Researcher: The binder covers a mostly helical surface, where charged residues surround a patch of tyrosine, histidine and cysteine. The target is an HTH dtxR-type domain-containing protein from the Terrabacteria group.

Its sequence is: MEMEKKLTESIEDYIETIYLDFSQDNRGVRITDLAQAMGVSKASANDAVKKLKSLGYVEHERYGQIYLTDSGEAMGIKIYEKHCIITKFLNQVLDVSPKVAENDACCIEHIISDETFEKMKAYLKDNE

The starting minibinder, 93 residues long, is: MSPDERAFERFARILRRAMPERELRSLLRRALRFIGFDGIAAEIGFGFLREYLEEELRGSGDYREMREPLDFMARRYREPGVDFARYFRALLR

Folding the sequences together gives this model.
Amino acid sequence: MEMEKKLTESIEDYIETIYLDFSQDNRGVRITDLAQAMGVSKASANDAVKKLKSLGYVEHERYGQIYLTDSGEAMGIKIYEKHCIITKFLNQVLDVSPKVAENDACCIEHIISDETFEKMKAYLKDNE
Amino acid sequence: MSPDERAFERFARILRRAMPERELRSLLRRALRFIGFDGIAAEIGFGFLREYLEEELRGSGDYREMREPLDFMARRYREPGVDFARYFRALLR
């Protein structure tokens, strides 16, 4: 469970990076560019892409570029929303500074339960 | 060149001078997550940039020089039709 959770966190970070940095112009990503963006070795990025592919989140296209599948894009959107909502809650409700809120949200977004997240989101909406 | 684009370009030029490319890209990527989401998140994103840069570049001429374009963008983000996220995304490509 702990190992699987850590792999899930890493995989989610890869999906979010591909979604935010590369997918918006319908542009594929090369392993080397992804490794550079993630701050990891090419070997580590390649292993992560193999896992993403096995889970159905990415696919290879002609010339070896990697693209998000529909499932991968949906996951990227979900992770992005979690990141922003959690950060807003920490900053706006708990008065946590922007830098600390961003850093903590990066960790919390991978482990938070759906129930807790939905309550945070509802609270922000109700206390606009 | 619009005033918004001019402010971003000045900010980016000074930032490139002030830190290594890898750190610059990491910083801008983190800020873009918020600046591209919604108005409150964008305000937090500019707050994050200000806090980070003040801490990392404390007392430097580079920080003093970039404060004006950074504050300009932070005031302008709420205006209709303004989209600083586009400039951040273009830089990160």

How do they meet?

Modeller: Binder helix 2 lies across the target's Tyr80, His83 and Cys84, while helix 3 covers its Lys88, Pro98 and Lys99. All structures and binding effects here are computed, and none is measured.

Researcher: Each round edits the best design so far. What does arginine 93 to phenylalanine do? That loop arginine forms a salt bridge with target Asp25.

Modeller: The modelled interaction stays about the same, so arginine remains. Phenylalanine instead rests against target Thr17, Asp21, Asp33 and Ala37, perhaps offsetting the lost bridge.

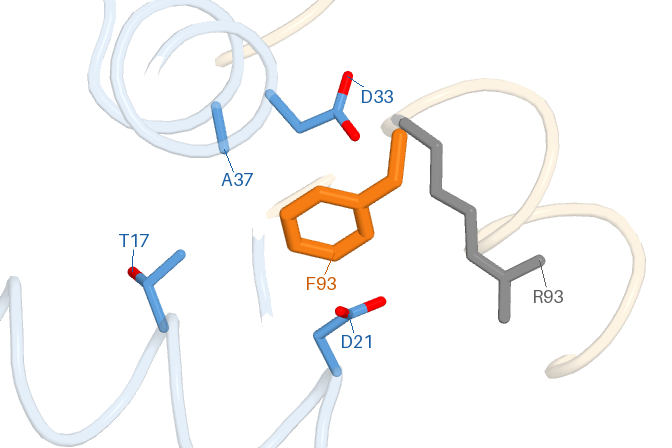
Arginine 93 (gray, overlaid on the new pose) to phenylalanine (orange), with target Thr17, Asp21, Asp33 and Ala37 in blue. Dashes in these pictures mark polar contacts in a single prediction; the text counts only contacts that most of the models share.

Researcher: Binder Asp38, also in a loop, pairs with target Lys88. What about aspartate 38 to glutamate?

Modeller: The modelled interaction gets much weaker, and no reliable pose emerges. The charge is unchanged, so the extra length probably suits this loop poorly.

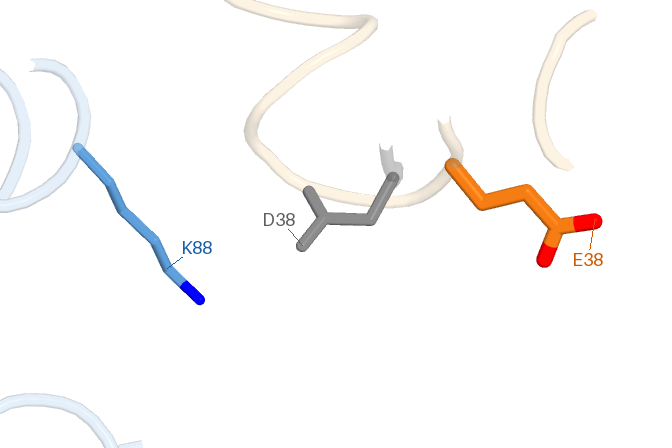
Aspartate 38 to glutamate, with target Lys88.

Researcher: And isoleucine 44 to threonine, where helix 3 touches target Lys88, Asn91 and Pro98?

Modeller: That weakens the modelled interaction. The binder's placement is uncertain, but a smaller, polar side chain may cover this patch less well.

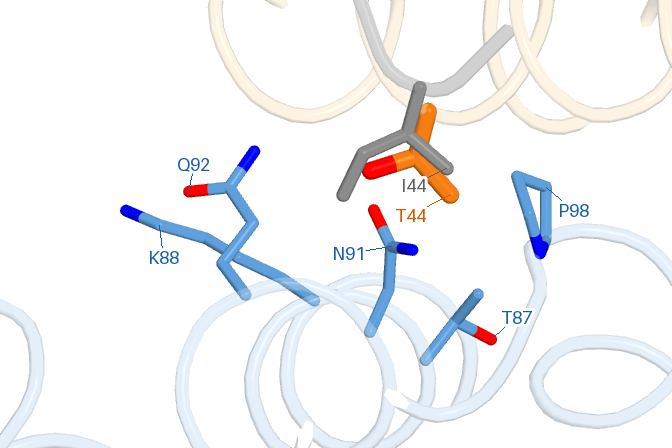
Isoleucine 44 to threonine, with target Lys88, Asn91 and Pro98.

Researcher: Along that helix, Glu51 lies against target Lys99 and hydrogen-bonds to its backbone. How does glutamate 51 to threonine fare?

Modeller: A much weaker modelled interaction results, with no dependable pose. Threonine may be too short to reach that backbone.

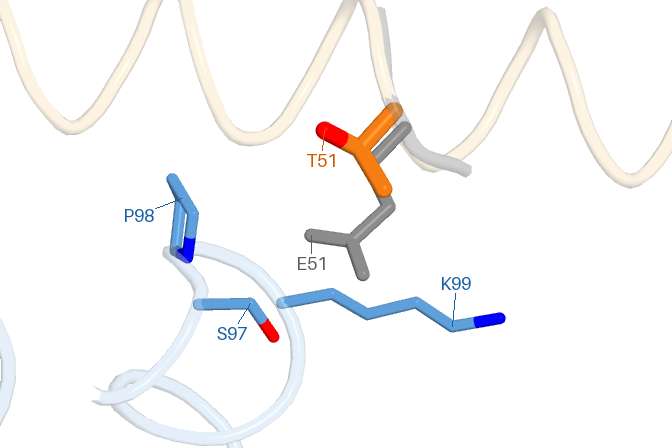
Glutamate 51 to threonine, with target Ser97, Pro98 and Lys99.

Researcher: And glutamate 51 to tryptophan, at the same Lys99 contact?

Modeller: Again the modelled interaction is far weaker and the pose unresolved. Neither a short nor a bulky replacement serves, suggesting that the carboxylate matters as a hydrogen-bond acceptor.

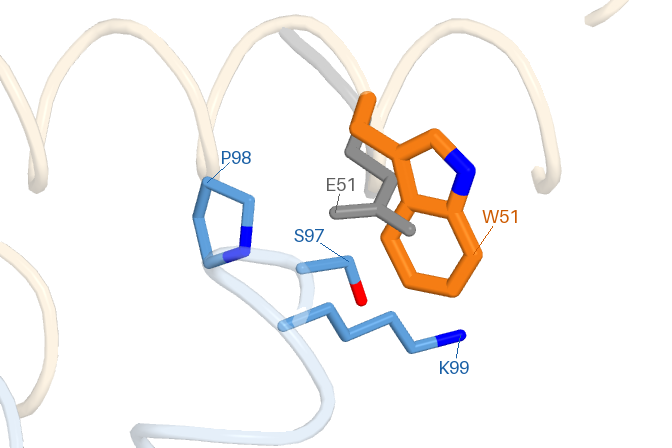
Glutamate 51 to tryptophan, overlaid on the earlier pose, with target Ser97, Pro98 and Lys99.

Researcher: Ile40, in binder helix 3, leans on target Lys88 and Gln92. What follows from isoleucine 40 to serine?

Modeller: The modelled interaction gets stronger, making this the best design so far. Serine hydrogen-bonds to Lys88, and binder Ile44 now touches Gln92. A small hydroxyl group plausibly suits these polar neighbours better than a hydrocarbon.

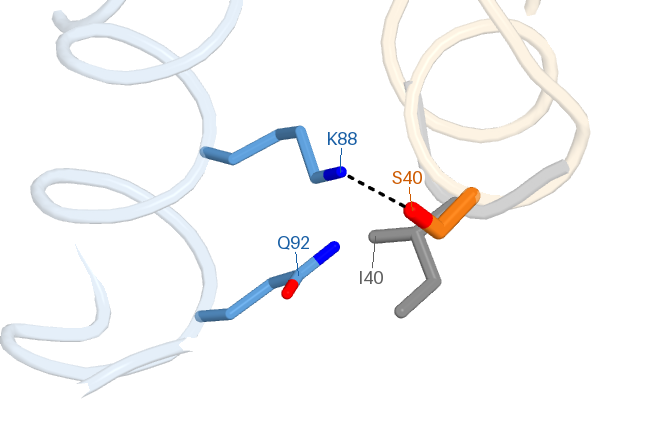
Isoleucine 40 to serine, with target Lys88 and Gln92.

Researcher: What about glycine 36 to arginine, in helix 2? The glycine's backbone hydrogen-bonds to target Tyr80.

Modeller: It strengthens the modelled interaction and is carried forward. Arginine lies against Tyr80 and hydrogen-bonds to the backbone of target Leu20. Binder Arg30 also gains a hydrogen bond to target Asn103, and binder Phe37 reaches target Ile85. Replacing a flexible glycine may steady the helix.

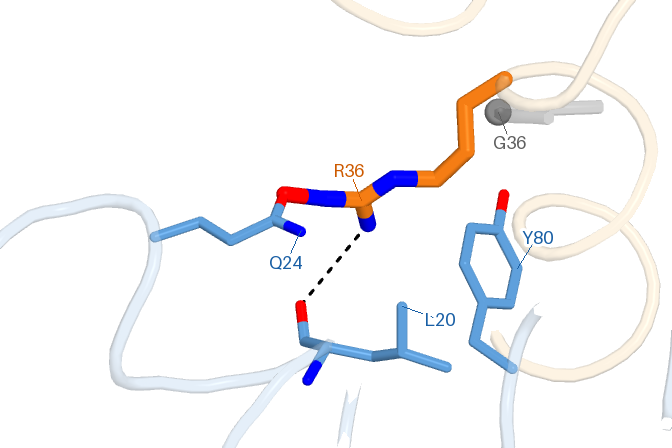
Glycine 36 to arginine, with target Leu20, Gln24 and Tyr80.

Researcher: Given those contacts with Leu20 and Tyr80, what does arginine 36 to valine do?

Modeller: The modelled interaction hardly changes, and arginine stays. Valine only grazes Tyr80, so the bond to Leu20 seems dispensable.

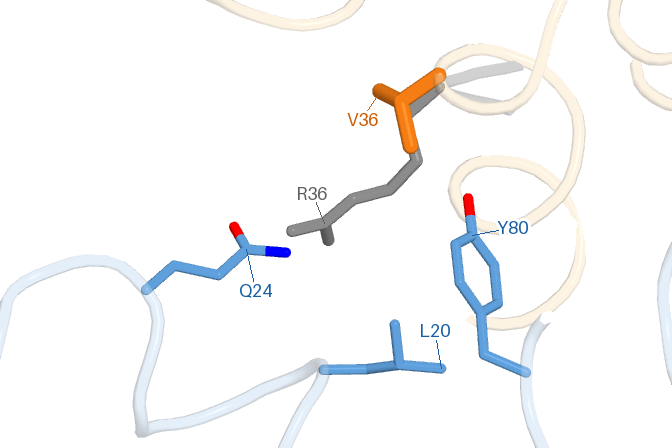
Arginine 36 to valine, with target Leu20, Gln24 and Tyr80.

Researcher: Binder Gly47, in helix 3, just brushes target Pro98. How about glycine 47 to proline?

Modeller: The modelled interaction becomes much weaker. Proline finds no consistent partner and the binder shifts, its Phe34 leaving target His83 and Cys84, and its Phe37 leaving Ile85. Proline lacks a backbone amide hydrogen and probably distorts the helix.

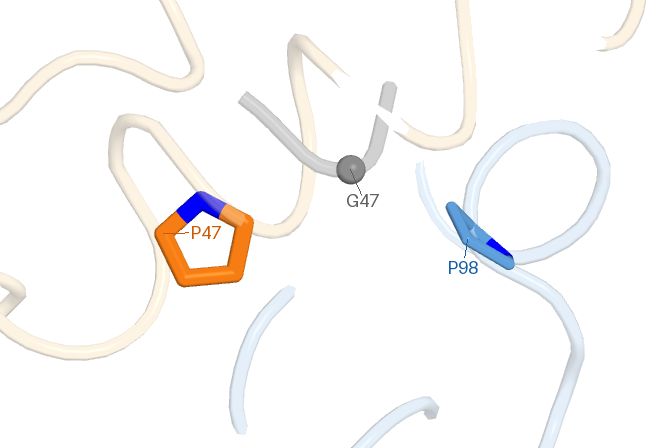
Glycine 47 to proline, with target Pro98.

Researcher: And isoleucine 44 to histidine? The isoleucine currently sits against target Thr87, Lys88, Asn91 and Pro98.

Modeller: This leaves the modelled interaction far weaker, without a trustworthy pose. Together with the threonine result, it suggests that the site prefers a nonpolar side chain.

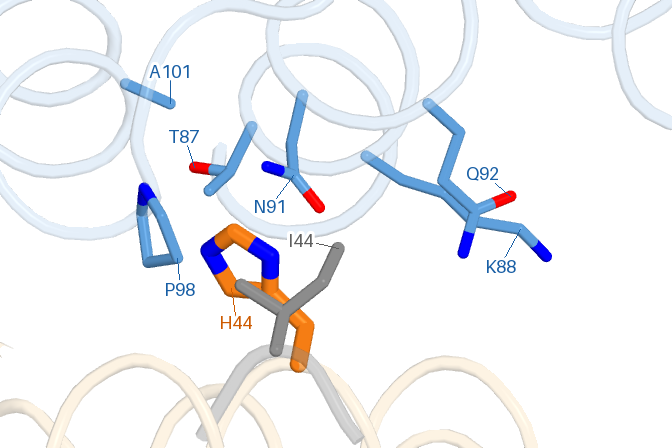
Isoleucine 44 to histidine, with target Thr87, Lys88, Asn91 and Pro98.

Researcher: Ala41, on the same binder helix, touches target Lys88. What happens with alanine 41 to glutamine?

Modeller: The modelled interaction weakens sharply. Glutamine contacts target Cys84, while binder Phe34 and Phe37 both lose it, and Phe37 loses Ile85 too. The longer side chain seems to crowd its neighbours.

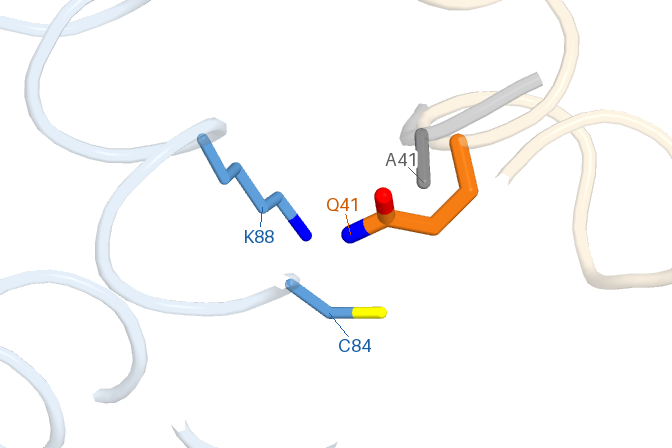
Alanine 41 to glutamine, with target Cys84 and Lys88.

Researcher: What of phenylalanine 37 to leucine? This helix 2 ring covers target Tyr80, Glu81, Cys84 and Ile85.

Modeller: The round gives a much weaker modelled interaction. Leucine keeps only Tyr80 and Cys84, and binder Ser40 loses its bond to target Lys88. The ring's breadth is probably needed to span the patch.

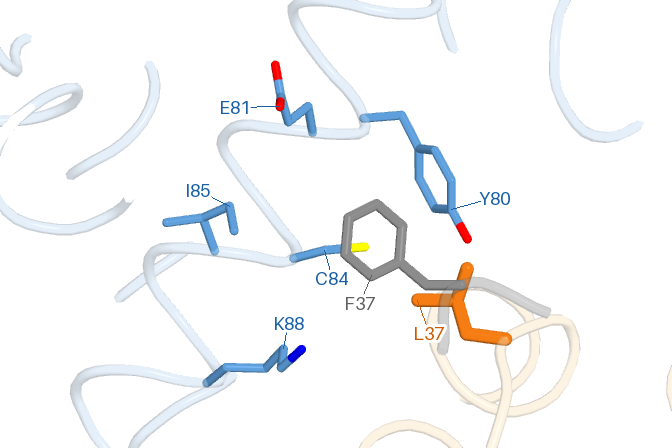
Phenylalanine 37 to leucine, with target Tyr80, Glu81, Cys84 and Ile85.

Researcher: How does serine 40 to alanine compare, where the serine hydrogen-bonds to target Lys88?

Modeller: The modelled interaction is weaker. Alanine merely skims Lys88 and Gln92, which suggests that serine contributes through its hydroxyl and that smallness alone is not enough.

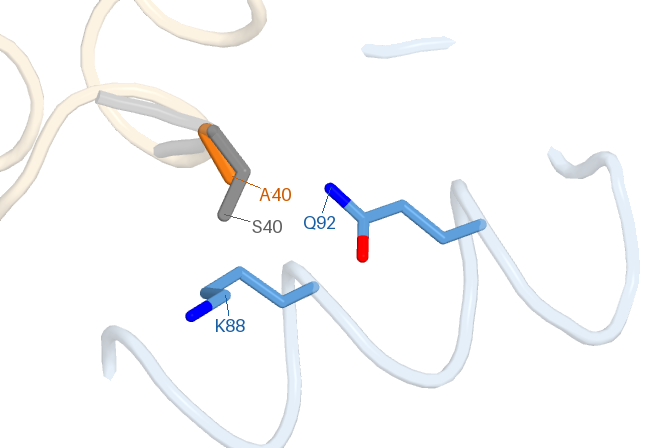
Serine 40 to alanine, with target Lys88 and Gln92.

Researcher: Binder Arg36 still meets target Leu20 and Tyr80. What about arginine 36 to leucine?

Modeller: There is little change in the modelled interaction, so the edit is not kept. Leucine scarcely reaches Tyr80, and binder Ile44 loses target Thr87, apparently at little cost.

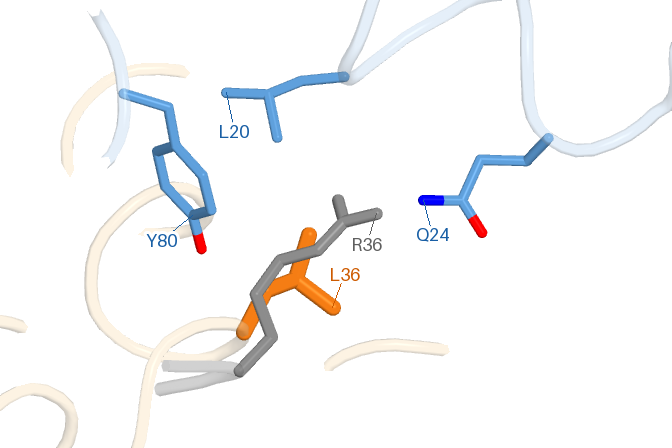
Arginine 36 to leucine, with target Leu20, Gln24 and Tyr80.

Researcher: And arginine 36 to isoleucine, from those same contacts?

Modeller: The modelled interaction holds about level, and arginine remains. Isoleucine brushes Tyr80, while binder Ser40 gains a hydrogen bond to target Gln92. With such different side chains performing alike, the earlier gain probably comes from replacing glycine.

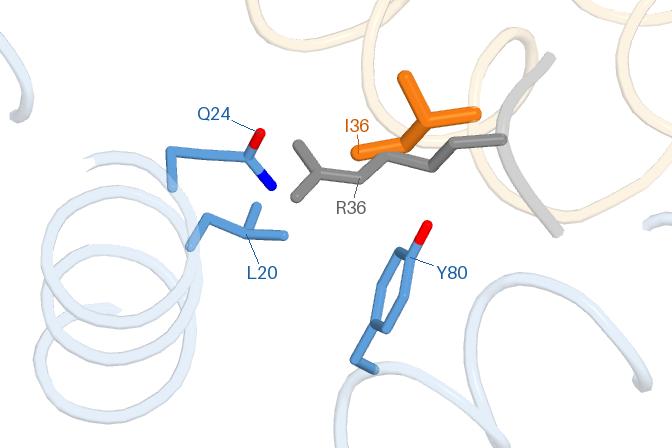
Arginine 36 to isoleucine, with target Leu20, Gln24 and Tyr80.

Researcher: What does alanine 41 to aspartate do, where alanine rests on target Lys88?

Modeller: It makes the modelled interaction much weaker. Aspartate forms a salt bridge with Lys88, but binder Arg29 loses its bridge to target Asp21, and binder Arg33 and Phe34 lose target Leu20 and Glu102 respectively. As with glutamine, a larger polar group may disturb how helix 2 sits.

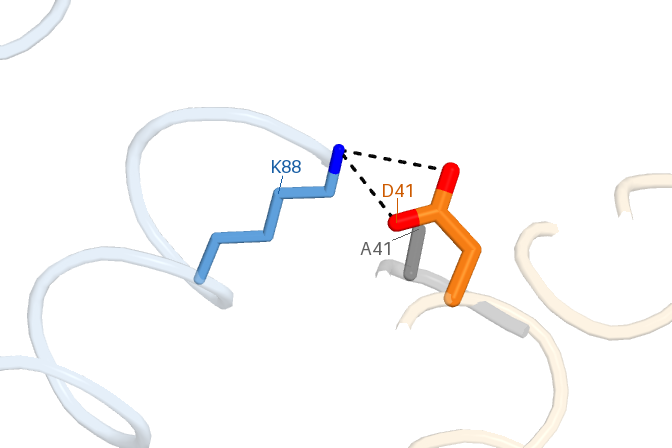
Alanine 41 to aspartate, with target Lys88.

Researcher: Tyr52, in binder helix 3, lies against target Lys99. How about tyrosine 52 to glutamate?

Modeller: The modelled interaction gets weaker, although glutamate keeps that contact and adds a salt bridge. Binder Glu51 loses a hydrogen bond to target Ser97, so adjacent negative charges may unsettle it.

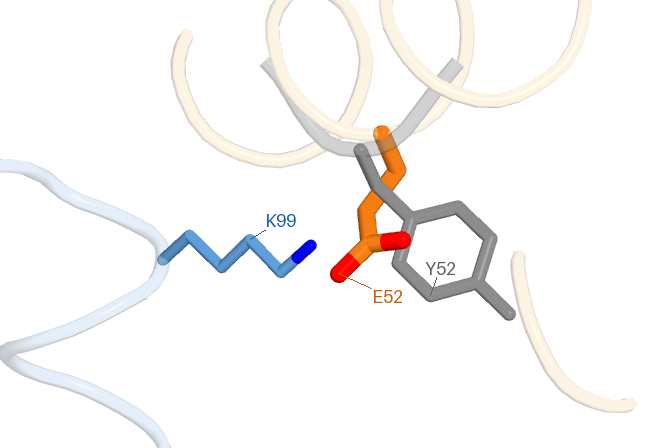
Tyrosine 52 to glutamate, with target Lys99.

Researcher: And phenylalanine 34 to leucine? This helix 2 ring touches target His83, Cys84, Thr87 and Glu102.

Modeller: The modelled interaction gets stronger, and the edit is kept. Leucine retains all those partners except His83. Binder Arg33 gains a salt bridge to target Glu109, and binder Arg22 hydrogen-bonds to the backbone of target Gly39. The smaller side chain may let the helix settle more favorably.

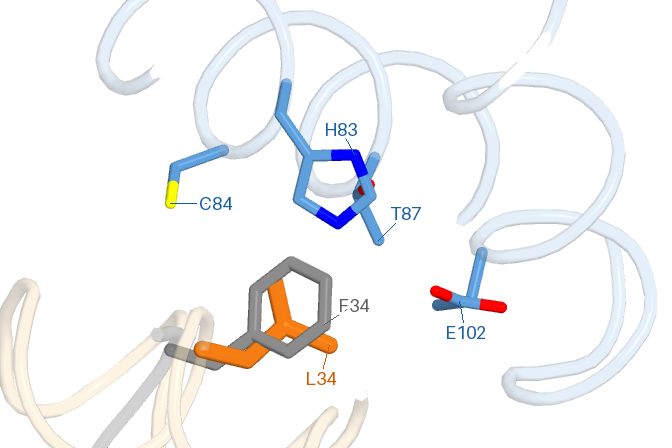
Phenylalanine 34 to leucine, with target His83, Cys84, Thr87 and Glu102.

Researcher: Which design is best overall?

Modeller: The one combining isoleucine 40 to serine, glycine 36 to arginine and phenylalanine 34 to leucine. Its modelled interaction is much stronger than the starting design's, and its interface is confidently predicted.

Its sequence is: MSPDERAFERFARILRRAMPERELRSLLRRALRLIRFDGSAAEIGFGFLREYLEEELRGSGDYREMREPLDFMARRYREPGVDFARYFRALLR

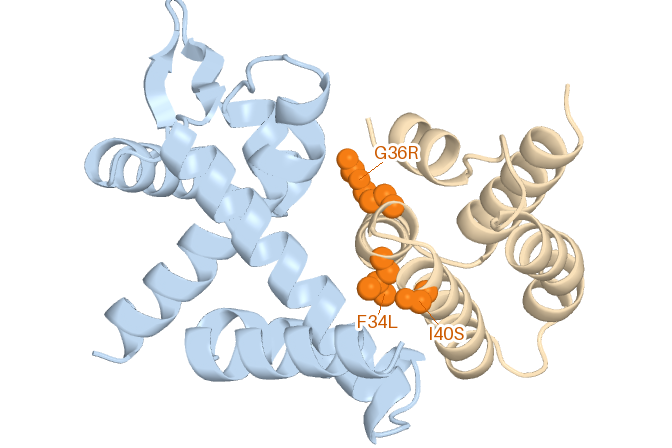
The final complex, with the target pale blue, the binder pale orange and side chains differing from the start as orange spheres.

Researcher: What does this target want from a binder?

Modeller: On binder helix 2, the predictions favor a broad aromatic ring at 37 over target Tyr80 and Cys84, leucine at 34, and a side chain at 36, where arginine, valine, leucine and isoleucine serve similarly. Around target Lys88, they favor the binder's short acidic Asp38, hydroxyl-bearing Ser40, small Ala41 and nonpolar Ile44. At target Lys99, they favor binder Glu51 for the backbone and Tyr52 for packing.

They disfavor proline at 47, a longer acid at 38, polar replacements at 44 and larger polar groups at 41. Adding an acid beside either target lysine, at 41 or 52, creates a salt bridge yet weakens the modelled interaction, so each new contact needs weighing against those it displaces.